Target, an IclR helix-turn-helix domain-containing protein from Actinomadura: MASEKQSMVRSLQRGLQLMNAVGEQGPVHAKQLARHTGVPLATVYHLLRTLLHDRYVVRLGDGSYVLGPALHAAHGGSTRYAVAAMDAKRCEI

Starting binder, a 91-residue minibinder: SFEEIEREMERMYNELKERVEELKRKFPDFSKVLDRMLKKFSNYINAIRKSYKRGASPEQILREIEHLERAFNFYMEALEEFEKRQERKLQ

A model of the two together, with the target as the first chain:
Amino acid sequence: MASEKQSMVRSLQRGLQLMNAVGEQGPVHAKQLARHTGVPLATVYHLLRTLLHDRYVVRLGDGSYVLGPALHAAHGGSTRYAVAAMDAKRCEI
Amino acid sequence: SFEEIEREMERMYNELKERVEELKRKFPDFSKVLDRMLKKFSNYINAIRKSYKRGASPEQILREIEHLERAFNFYMEALEEFEKRQERKLQ
């Protein structure tokens, strides 16, 4: 367990966690992301820099973040993941 | 002008809302998920309004509208696929 977690790339794991939070909570500010994910705010800003550069997130003029176009390109326009997430959440929402 | 952009955002919102309300009637167990999708889109529109009020350039506003339009198209397509999936379950 501990050895397996130590072999993961922590910054990648946190980046994915952040991207998921942006998708669920967007438009969302960095302080809210830190609170939601438990990632320290300074680390959130560093990770957002990378996600912005590769267009996985977009910052709006009010300072909030939303998912960027890179995810749509990576999925080839498929909506099946969004629909599966809707099915999974119907009892929770 | 921003007036034209406002009308565009309202048109997208109303179209998404009509689809969400239709699907809520057909599949009431999904009402909260569907309402959340519509609320997130509304929040996105409000973020763009705030961007404009803060003095974002016309070029930045147009880029934000392009991103909003991509989200709109994605949501509309997701709602179509959602409906097809639920209808297959009823067979």
């Amino acid at each position: 367990m501990a050895s397996e977690k130590q072999s993961m790339v922590r910054s990648l794991q946190r980046g994915l966690q952040l991207m998921n939070a942006v998708g669920e909570q967007g438009p969302v500010h960095a302080k809210q992301l830190a609170r939601h994910t438990g990632v320290p705010l300074a680390t959130v800003y560093h990770l957002l820099r990378t996600l912005l550069h590769d267009r996985y997130v977009v910052r709006l003029g009010d300072g909030s973040y939303v998912l960027g176009p890179a995810l749509h390109a990576a999925h080839g326009g498929s909506t099946r993941y969004a629909v599966a997430a809707m099915d999974a959440k119907r009892c929770e929402i | 002008s921003f007036e034209e952009i406002e009308r565009e955002m309202e048109r997208m919102y109303n179209e998404l809302k009509e689809r969400v309300e239709e699907l809520k009637r057909k599949f009431p167990d999904f009402s909260k998920v569907l309402d959340r999708m519509l609320k997130k889109f509304s929040n996105y529109i409000n973020a763009i309004r705030k961007s404009y009020k803060r003095g974002a350039s016309p070029e930045q506003i147009l880029r934000e509208i392009e991103h909003l339009e991509r989200a709109f198209n994605f949501y509309m397509e997701a709602l179509e696929e959602f409906e097809k999936r639920q209808e297959r379950k009823l067979q």

The site includes a pair of target strands bearing Leu60 and Val66, joined by a loop through Gly61 and Asp62. It extends past Gly23 and Pro27 to a helix bearing Thr79 to Asp87 and the tail beyond. The binder meets it mainly with its second and third helices. All structures and binding changes here are computed, not measured.

Does p.Lys40Gln disrupt the binder's association with the target?

Result: Yes, association is predicted to suffer. Lys40, on the binder's second helix, hydrogen bonds to the backbone of target Gly23. Glutamine is shorter and uncharged, and may serve that backbone less well, but the variant cannot be placed reliably enough to check. The starting design remains the incumbent, the best so far.

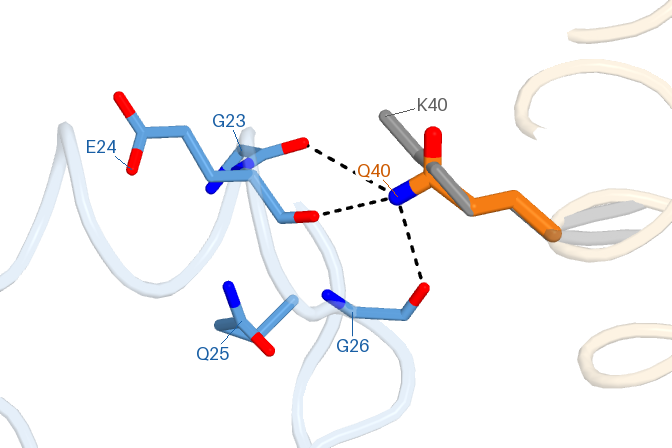
Position 40 in p.Lys40Gln, with the old side chain gray, the new one orange and target Gly23 to Gly26 blue. These views use one predicted model apiece and draw its polar contacts as dashes; the discussion ignores those that don't recur across predictions.

In the computational model, does p.Arg36Lys tighten or loosen the complex?

Result: Neither; the modelled complex holds about as well as before. Arg36, on the second helix, hydrogen bonds to the backbone of target Glu24 but lies near the like charge of target Lys89. Lysine only grazes Glu24, while binder Asp29 gains a backbone hydrogen bond with target Cys91. These changes may offset each other, and the incumbent stays.

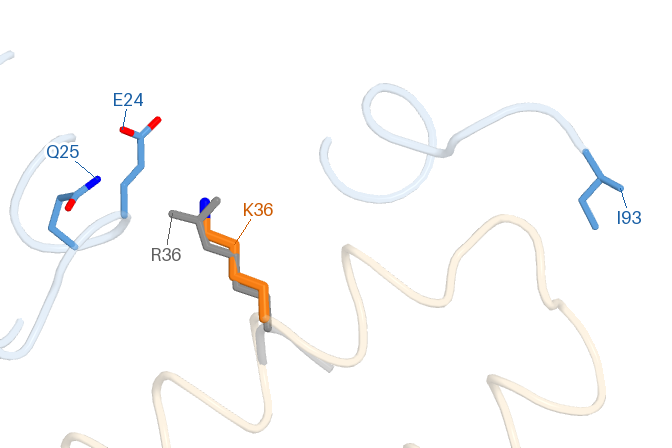
The p.Arg36Lys site beside target Glu24, Gln25 and Ile93.

Would p.Arg54Thr together with p.Arg70Gln likely compromise the binder's hold?

Result: Yes, the predicted hold weakens. Arg54, on the second helix, rests against target Asp62 and hydrogen bonds to its backbone, whereas Arg70, on the third, just brushes target Pro69. Arg54 seems to have more to lose, but the mutations come together and yield no dependable pose. Neither is kept.

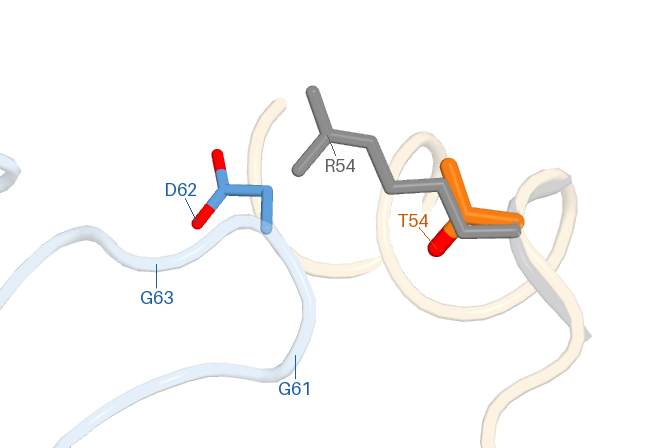
The p.Arg54Thr site with target Gly61, Asp62 and Gly63.

Does p.Glu81Phe disrupt association?

Result: Yes, the model predicts weaker association. Glu81, on the third helix, lies against target Val83. A hydrophobic ring might seem a natural partner for valine, but the variant's placement is too uncertain for contacts to explain the loss. Glu81 stays.

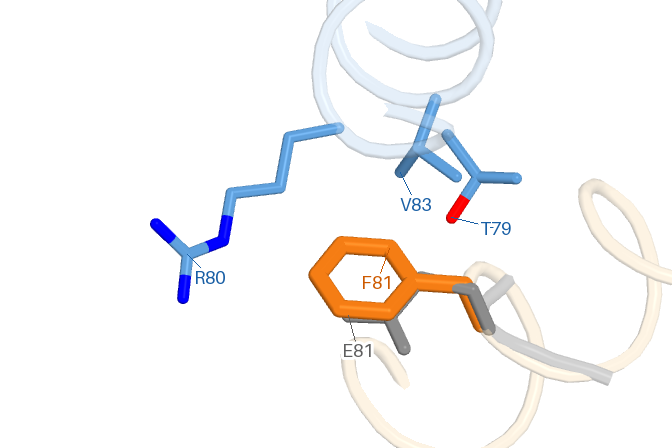
The p.Glu81Phe site near target Thr79, Arg80 and Val83.

Does p.Ser51Thr tighten or loosen the modelled complex?

Result: It tightens the modelled complex. Ser51, on the second helix, sits against target Gly61 and hydrogen bonds to its backbone. Threonine does both and also bonds to the Asp62 backbone. Elsewhere, binder Lys40 gains backbone hydrogen bonds to target Cys91 and Ile93, while binder His67 leaves target Pro69. Threonine's extra methyl may steady its hydroxyl against the loop. This variant becomes the incumbent.

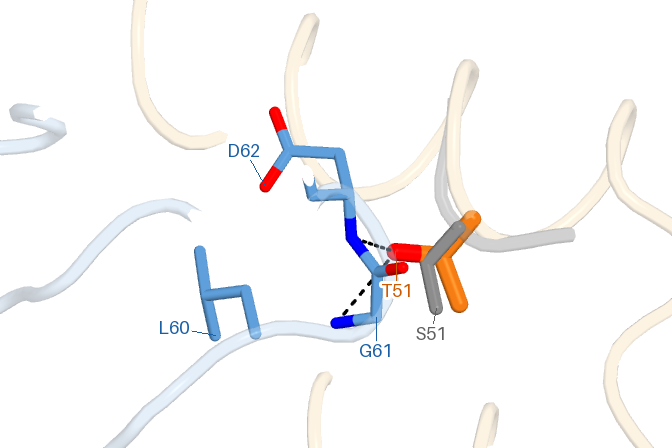
The p.Ser51Thr site facing target Leu60, Gly61 and Asp62.

With Thr51 in place, would p.Lys40Gln likely compromise the hold?

Result: Yes, and the predicted loss is large. Binder Lys40 now links the backbones of target Gly23, Cys91 and Ile93, a job suited to a long side chain ending in a charged amine. Glutamine may be unable to match it, though the variant has no trustworthy pose to inspect. Lys40 stays.

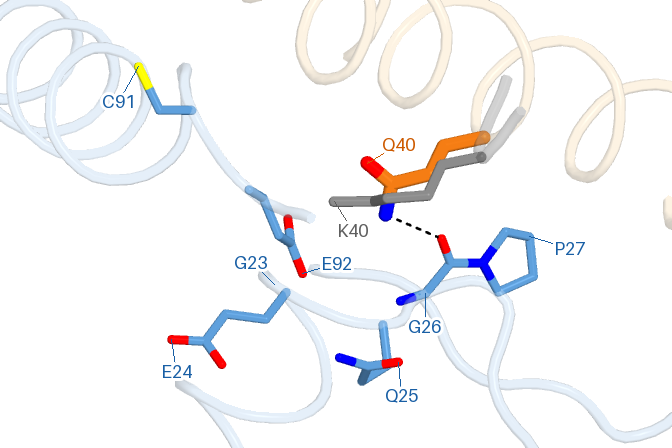
The p.Lys40Gln site among target Gly23 to Pro27, Cys91 and Glu92.

Does p.Glu64Asp disrupt association?

Result: No, association is predicted to improve. On the third helix, both Glu64 and its replacement touch target Leu60 and hydrogen bond to the Gly61 backbone. Binder Gln60 now also meets Gly61, although binder Thr51 loses its bond there and binder Leu79 leaves target Met86. The shorter acid may do the same job with less flexibility to give up, but the contacts alone do not explain the gain. Asp64 joins the incumbent.

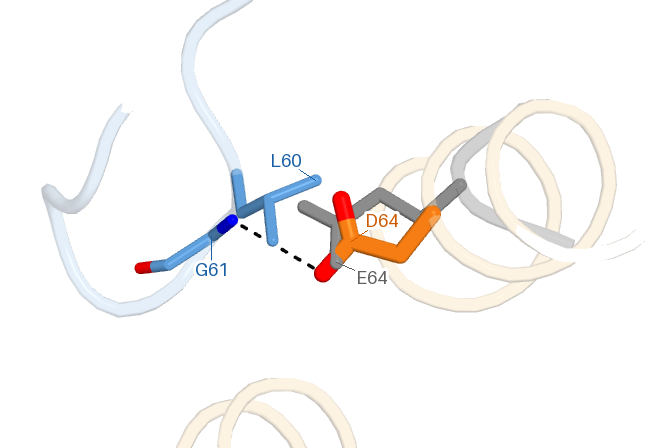
The p.Glu64Asp site next to target Leu60 and Gly61.

Now that Asp64 is present, does p.Lys40Gln tighten or loosen the complex?

Result: It greatly loosens the modelled complex. Binder Lys40 bonds to the backbones of target Gly23 and Ile93. Glutamine keeps Gly23 but trades Ile93 for Glu24, and new packing by binder Phe30 and Leu34 on target Met86 does not compensate. Glutamine fares worse on each background, suggesting that lysine's reach and charge matter here. The incumbent is unchanged.

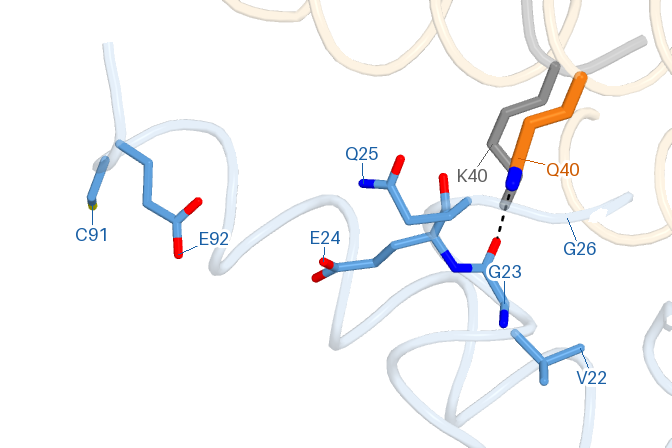
The p.Lys40Gln site with target Val22 to Gly26, Cys91 and Glu92.

Would p.Arg36Lys combined with p.Tyr44Phe likely compromise the hold?

Result: Unlikely; the hold is predicted to tighten. Both second-helix positions keep their partners, target Cys91 for residue 36 and target Pro27, Leu60 and Val66 for residue 44. Binder Arg70 also settles against target Pro69. Dropping tyrosine's hydroxyl plausibly suits that nonpolar patch. However, Lys36 alone was neutral only on an earlier background, so the credit cannot be firmly divided. Both mutations are carried forward.

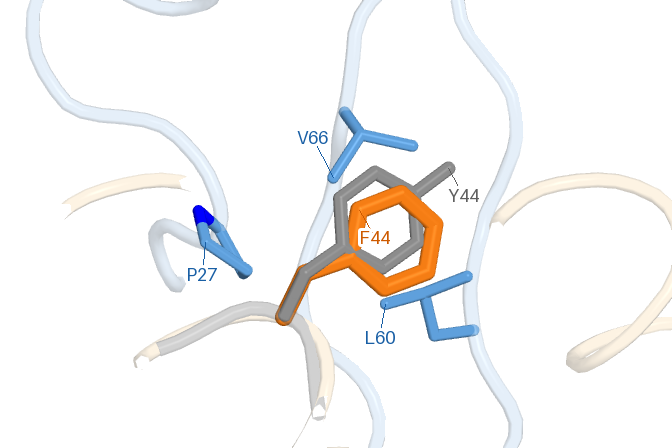
The p.Tyr44Phe site against target Pro27, Leu60 and Val66.

Does p.Glu81Asp with p.Phe82Arg disrupt association?

Result: Yes, predicted association is severely disrupted. On the third helix, residue 81 shifts from target Val83 to Thr79. Arg82 touches target Met86, as phenylalanine did, and adds a salt bridge to Asp87. Meanwhile, binder Phe30 and Val33 lose packing around the target's tail. A new salt bridge may be poor payment for an aromatic ring beside methionine, though either mutation could be responsible. Both are discarded.

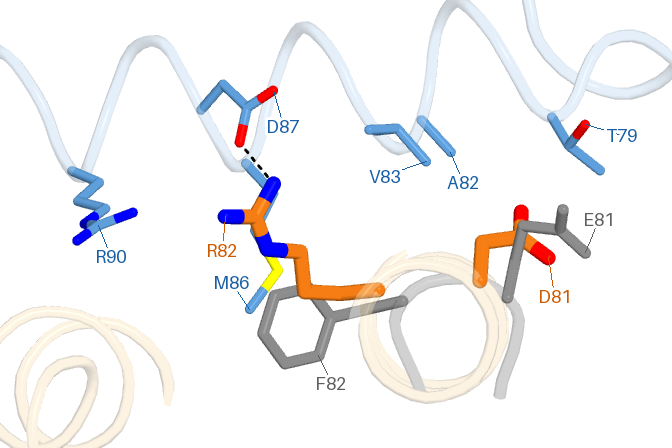
The p.Glu81Asp and p.Phe82Arg sites along target Thr79, Val83, Met86 and Asp87.

In the model, does p.Ala78Val tighten or loosen the complex?

Result: It loosens the modelled complex considerably. Ala78, on the third helix, sits against target Thr79, and valine reaches Ala82 as well. But binder Phe74 loses target Tyr81 while picking up Ser78, and binder Arg70 leaves target Pro69. The branched side chain probably disturbs a close fit between helices, and valine is also a poorer helix former. Ala78 stays.

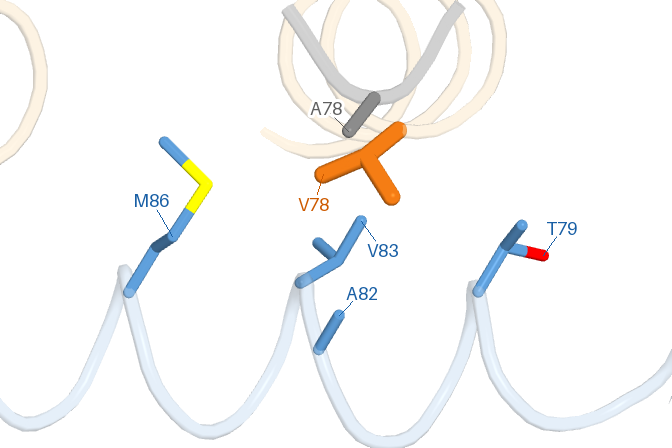
The p.Ala78Val site facing target Thr79, Ala82, Val83 and Met86.

Would p.Arg54Lys plus p.Tyr75Lys likely compromise the hold?

Result: Yes, the model predicts a much weaker hold. Binder Arg54 leans on target Asp62, which lysine hardly reaches. Tyr75, on the third helix, lies against target Ile93 and hydrogen bonds to its backbone, whereas Lys75 finds no stable partner. Binder Val33 and Lys36 also slip off target Cys91. Two separate footholds weaken together, so neither mutation can be singled out, and neither is kept.

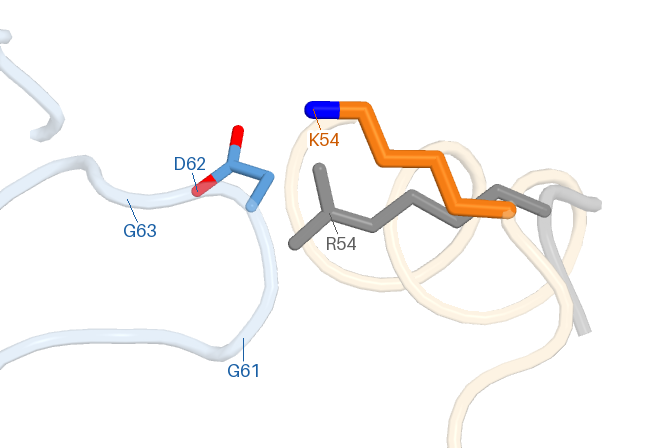
The p.Arg54Lys site beside target Gly61, Asp62 and Gly63.

Does p.Asp29Gly disrupt association?

Result: Yes, predicted association falls sharply. Asp29, in the loop before the binder's second helix, only skims target Lys89, and glycine only skims Arg90 and Ile93. The neighbours shift, however: binder Phe30 moves from target Lys89 to Arg90, and binder Val33 and Lys36 lose target Cys91. Glycine's flexibility may unsettle the loop that positions them. Asp29 stays.

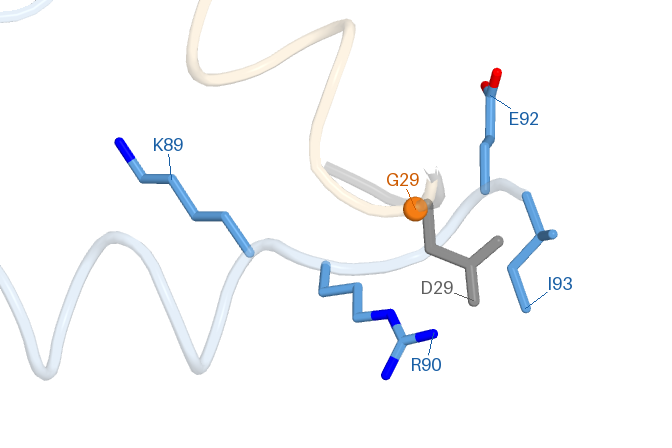
The p.Asp29Gly site near target Lys89, Arg90, Glu92 and Ile93.

Does p.Lys50Arg tighten or loosen the modelled complex?

Result: It tightens the modelled complex. Lys50, on the second helix, makes only glancing contact with target Asp62. Arginine lies against it and forms a salt bridge, and binder Thr51 regains its hydrogen bond to the Gly61 backbone. The longer side chain and broad guanidinium group probably engage the carboxylate more readily. This variant becomes the incumbent.

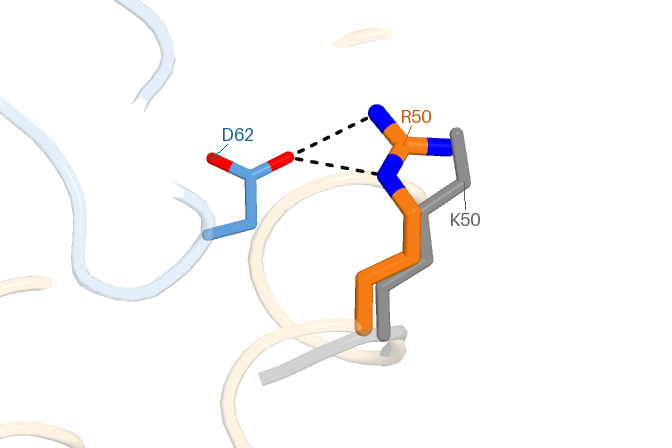
The p.Lys50Arg site with target Asp62.

Would p.Thr51Leu likely compromise the hold?

Result: Yes, the predicted hold is far weaker. Leucine still touches target Gly61 but has no hydroxyl, and threonine's hydrogen bonds to the Gly61 and Asp62 backbones disappear. Binder Arg54 also loses target Asp62, and binder Ala47 loses target Pro27, suggesting that the extra bulk pushes the helix away. Thr51 stays.

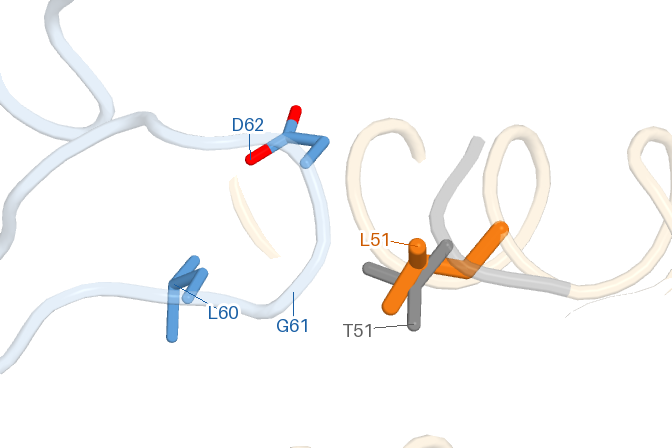
The p.Thr51Leu site by target Leu60, Gly61 and Asp62.

Does the reversion p.Thr51Ser disrupt association?

Result: Yes, association is predicted to weaken. Serine keeps the bonds to target Gly61 and Asp62, so these cannot by themselves explain threonine's advantage. Farther off, binder Lys36 exchanges target Cys91 for a salt bridge with Glu24. Threonine's methyl may improve the fit or restrain the hydroxyl, and the incumbent keeps it.

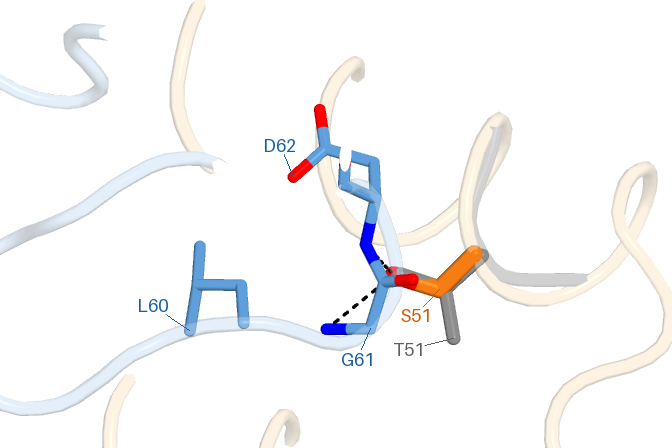
The p.Thr51Ser site alongside target Leu60, Gly61 and Asp62.

In the model, does p.Thr51His tighten or loosen the complex?

Result: It loosens the modelled complex substantially. Histidine touches target Gly61 but, although polar, makes neither of threonine's backbone hydrogen bonds. Binder Gln60 also loses Gly61. The ring is probably too large to present a bonding group so close to the loop. Thr51 stays.

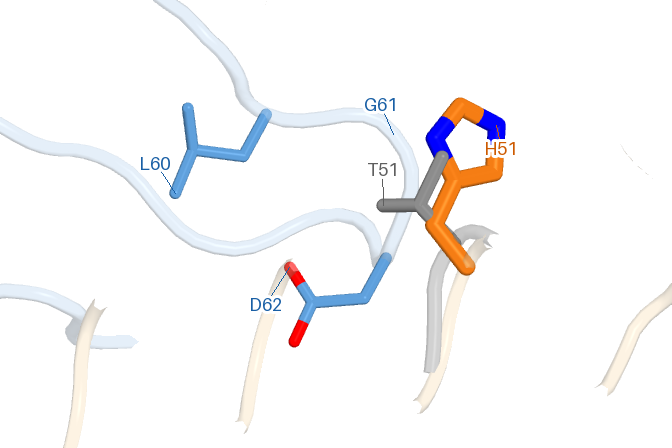
The p.Thr51His site opposite target Leu60, Gly61 and Asp62.

The best design overall carries p.Arg36Lys, p.Tyr44Phe, p.Lys50Arg, p.Ser51Thr and p.Glu64Asp. It is predicted to bind far better than the start, with a confidently modelled interface.

Final binder: SFEEIEREMERMYNELKERVEELKRKFPDFSKVLDKMLKKFSNFINAIRRTYKRGASPEQILRDIEHLERAFNFYMEALEEFEKRQERKLQ

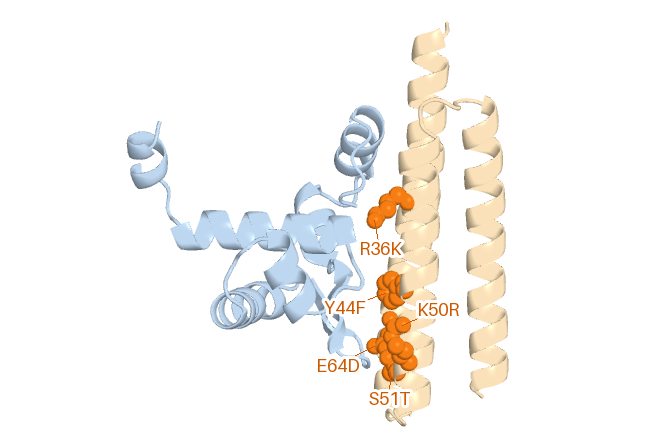
The whole final complex, with the target pale blue, the binder pale orange and side chains that differ from the start as orange spheres.

At the target's Gly61 and Asp62 loop, the predictions favor compact groups that hydrogen bond to the backbone: threonine at binder position 51 and aspartate at 64. They favor arginine at 50 to pair with Asp62, with Arg54 retained alongside. The nonpolar patch of target Pro27, Leu60 and Val66 takes an aromatic ring at binder position 44, phenylalanine in the best design. Binder position 40 prefers lysine, which spans the backbones of target Gly23 and the tail.

Along the target's Thr79 to Asp87 helix, the favored design keeps a small alanine at 78, glutamate at 81 and phenylalanine at 82. Binder Tyr75 holds target Ile93, while binder Phe74, Arg85 and Lys89 supply packing and salt bridges whose worth is untested. The predictions argue against bulk at 51 or 78, glutamine at 40, phenylalanine at 81 and glycine at 29, and they warn that an added contact can cost more than it brings when its neighbours shift.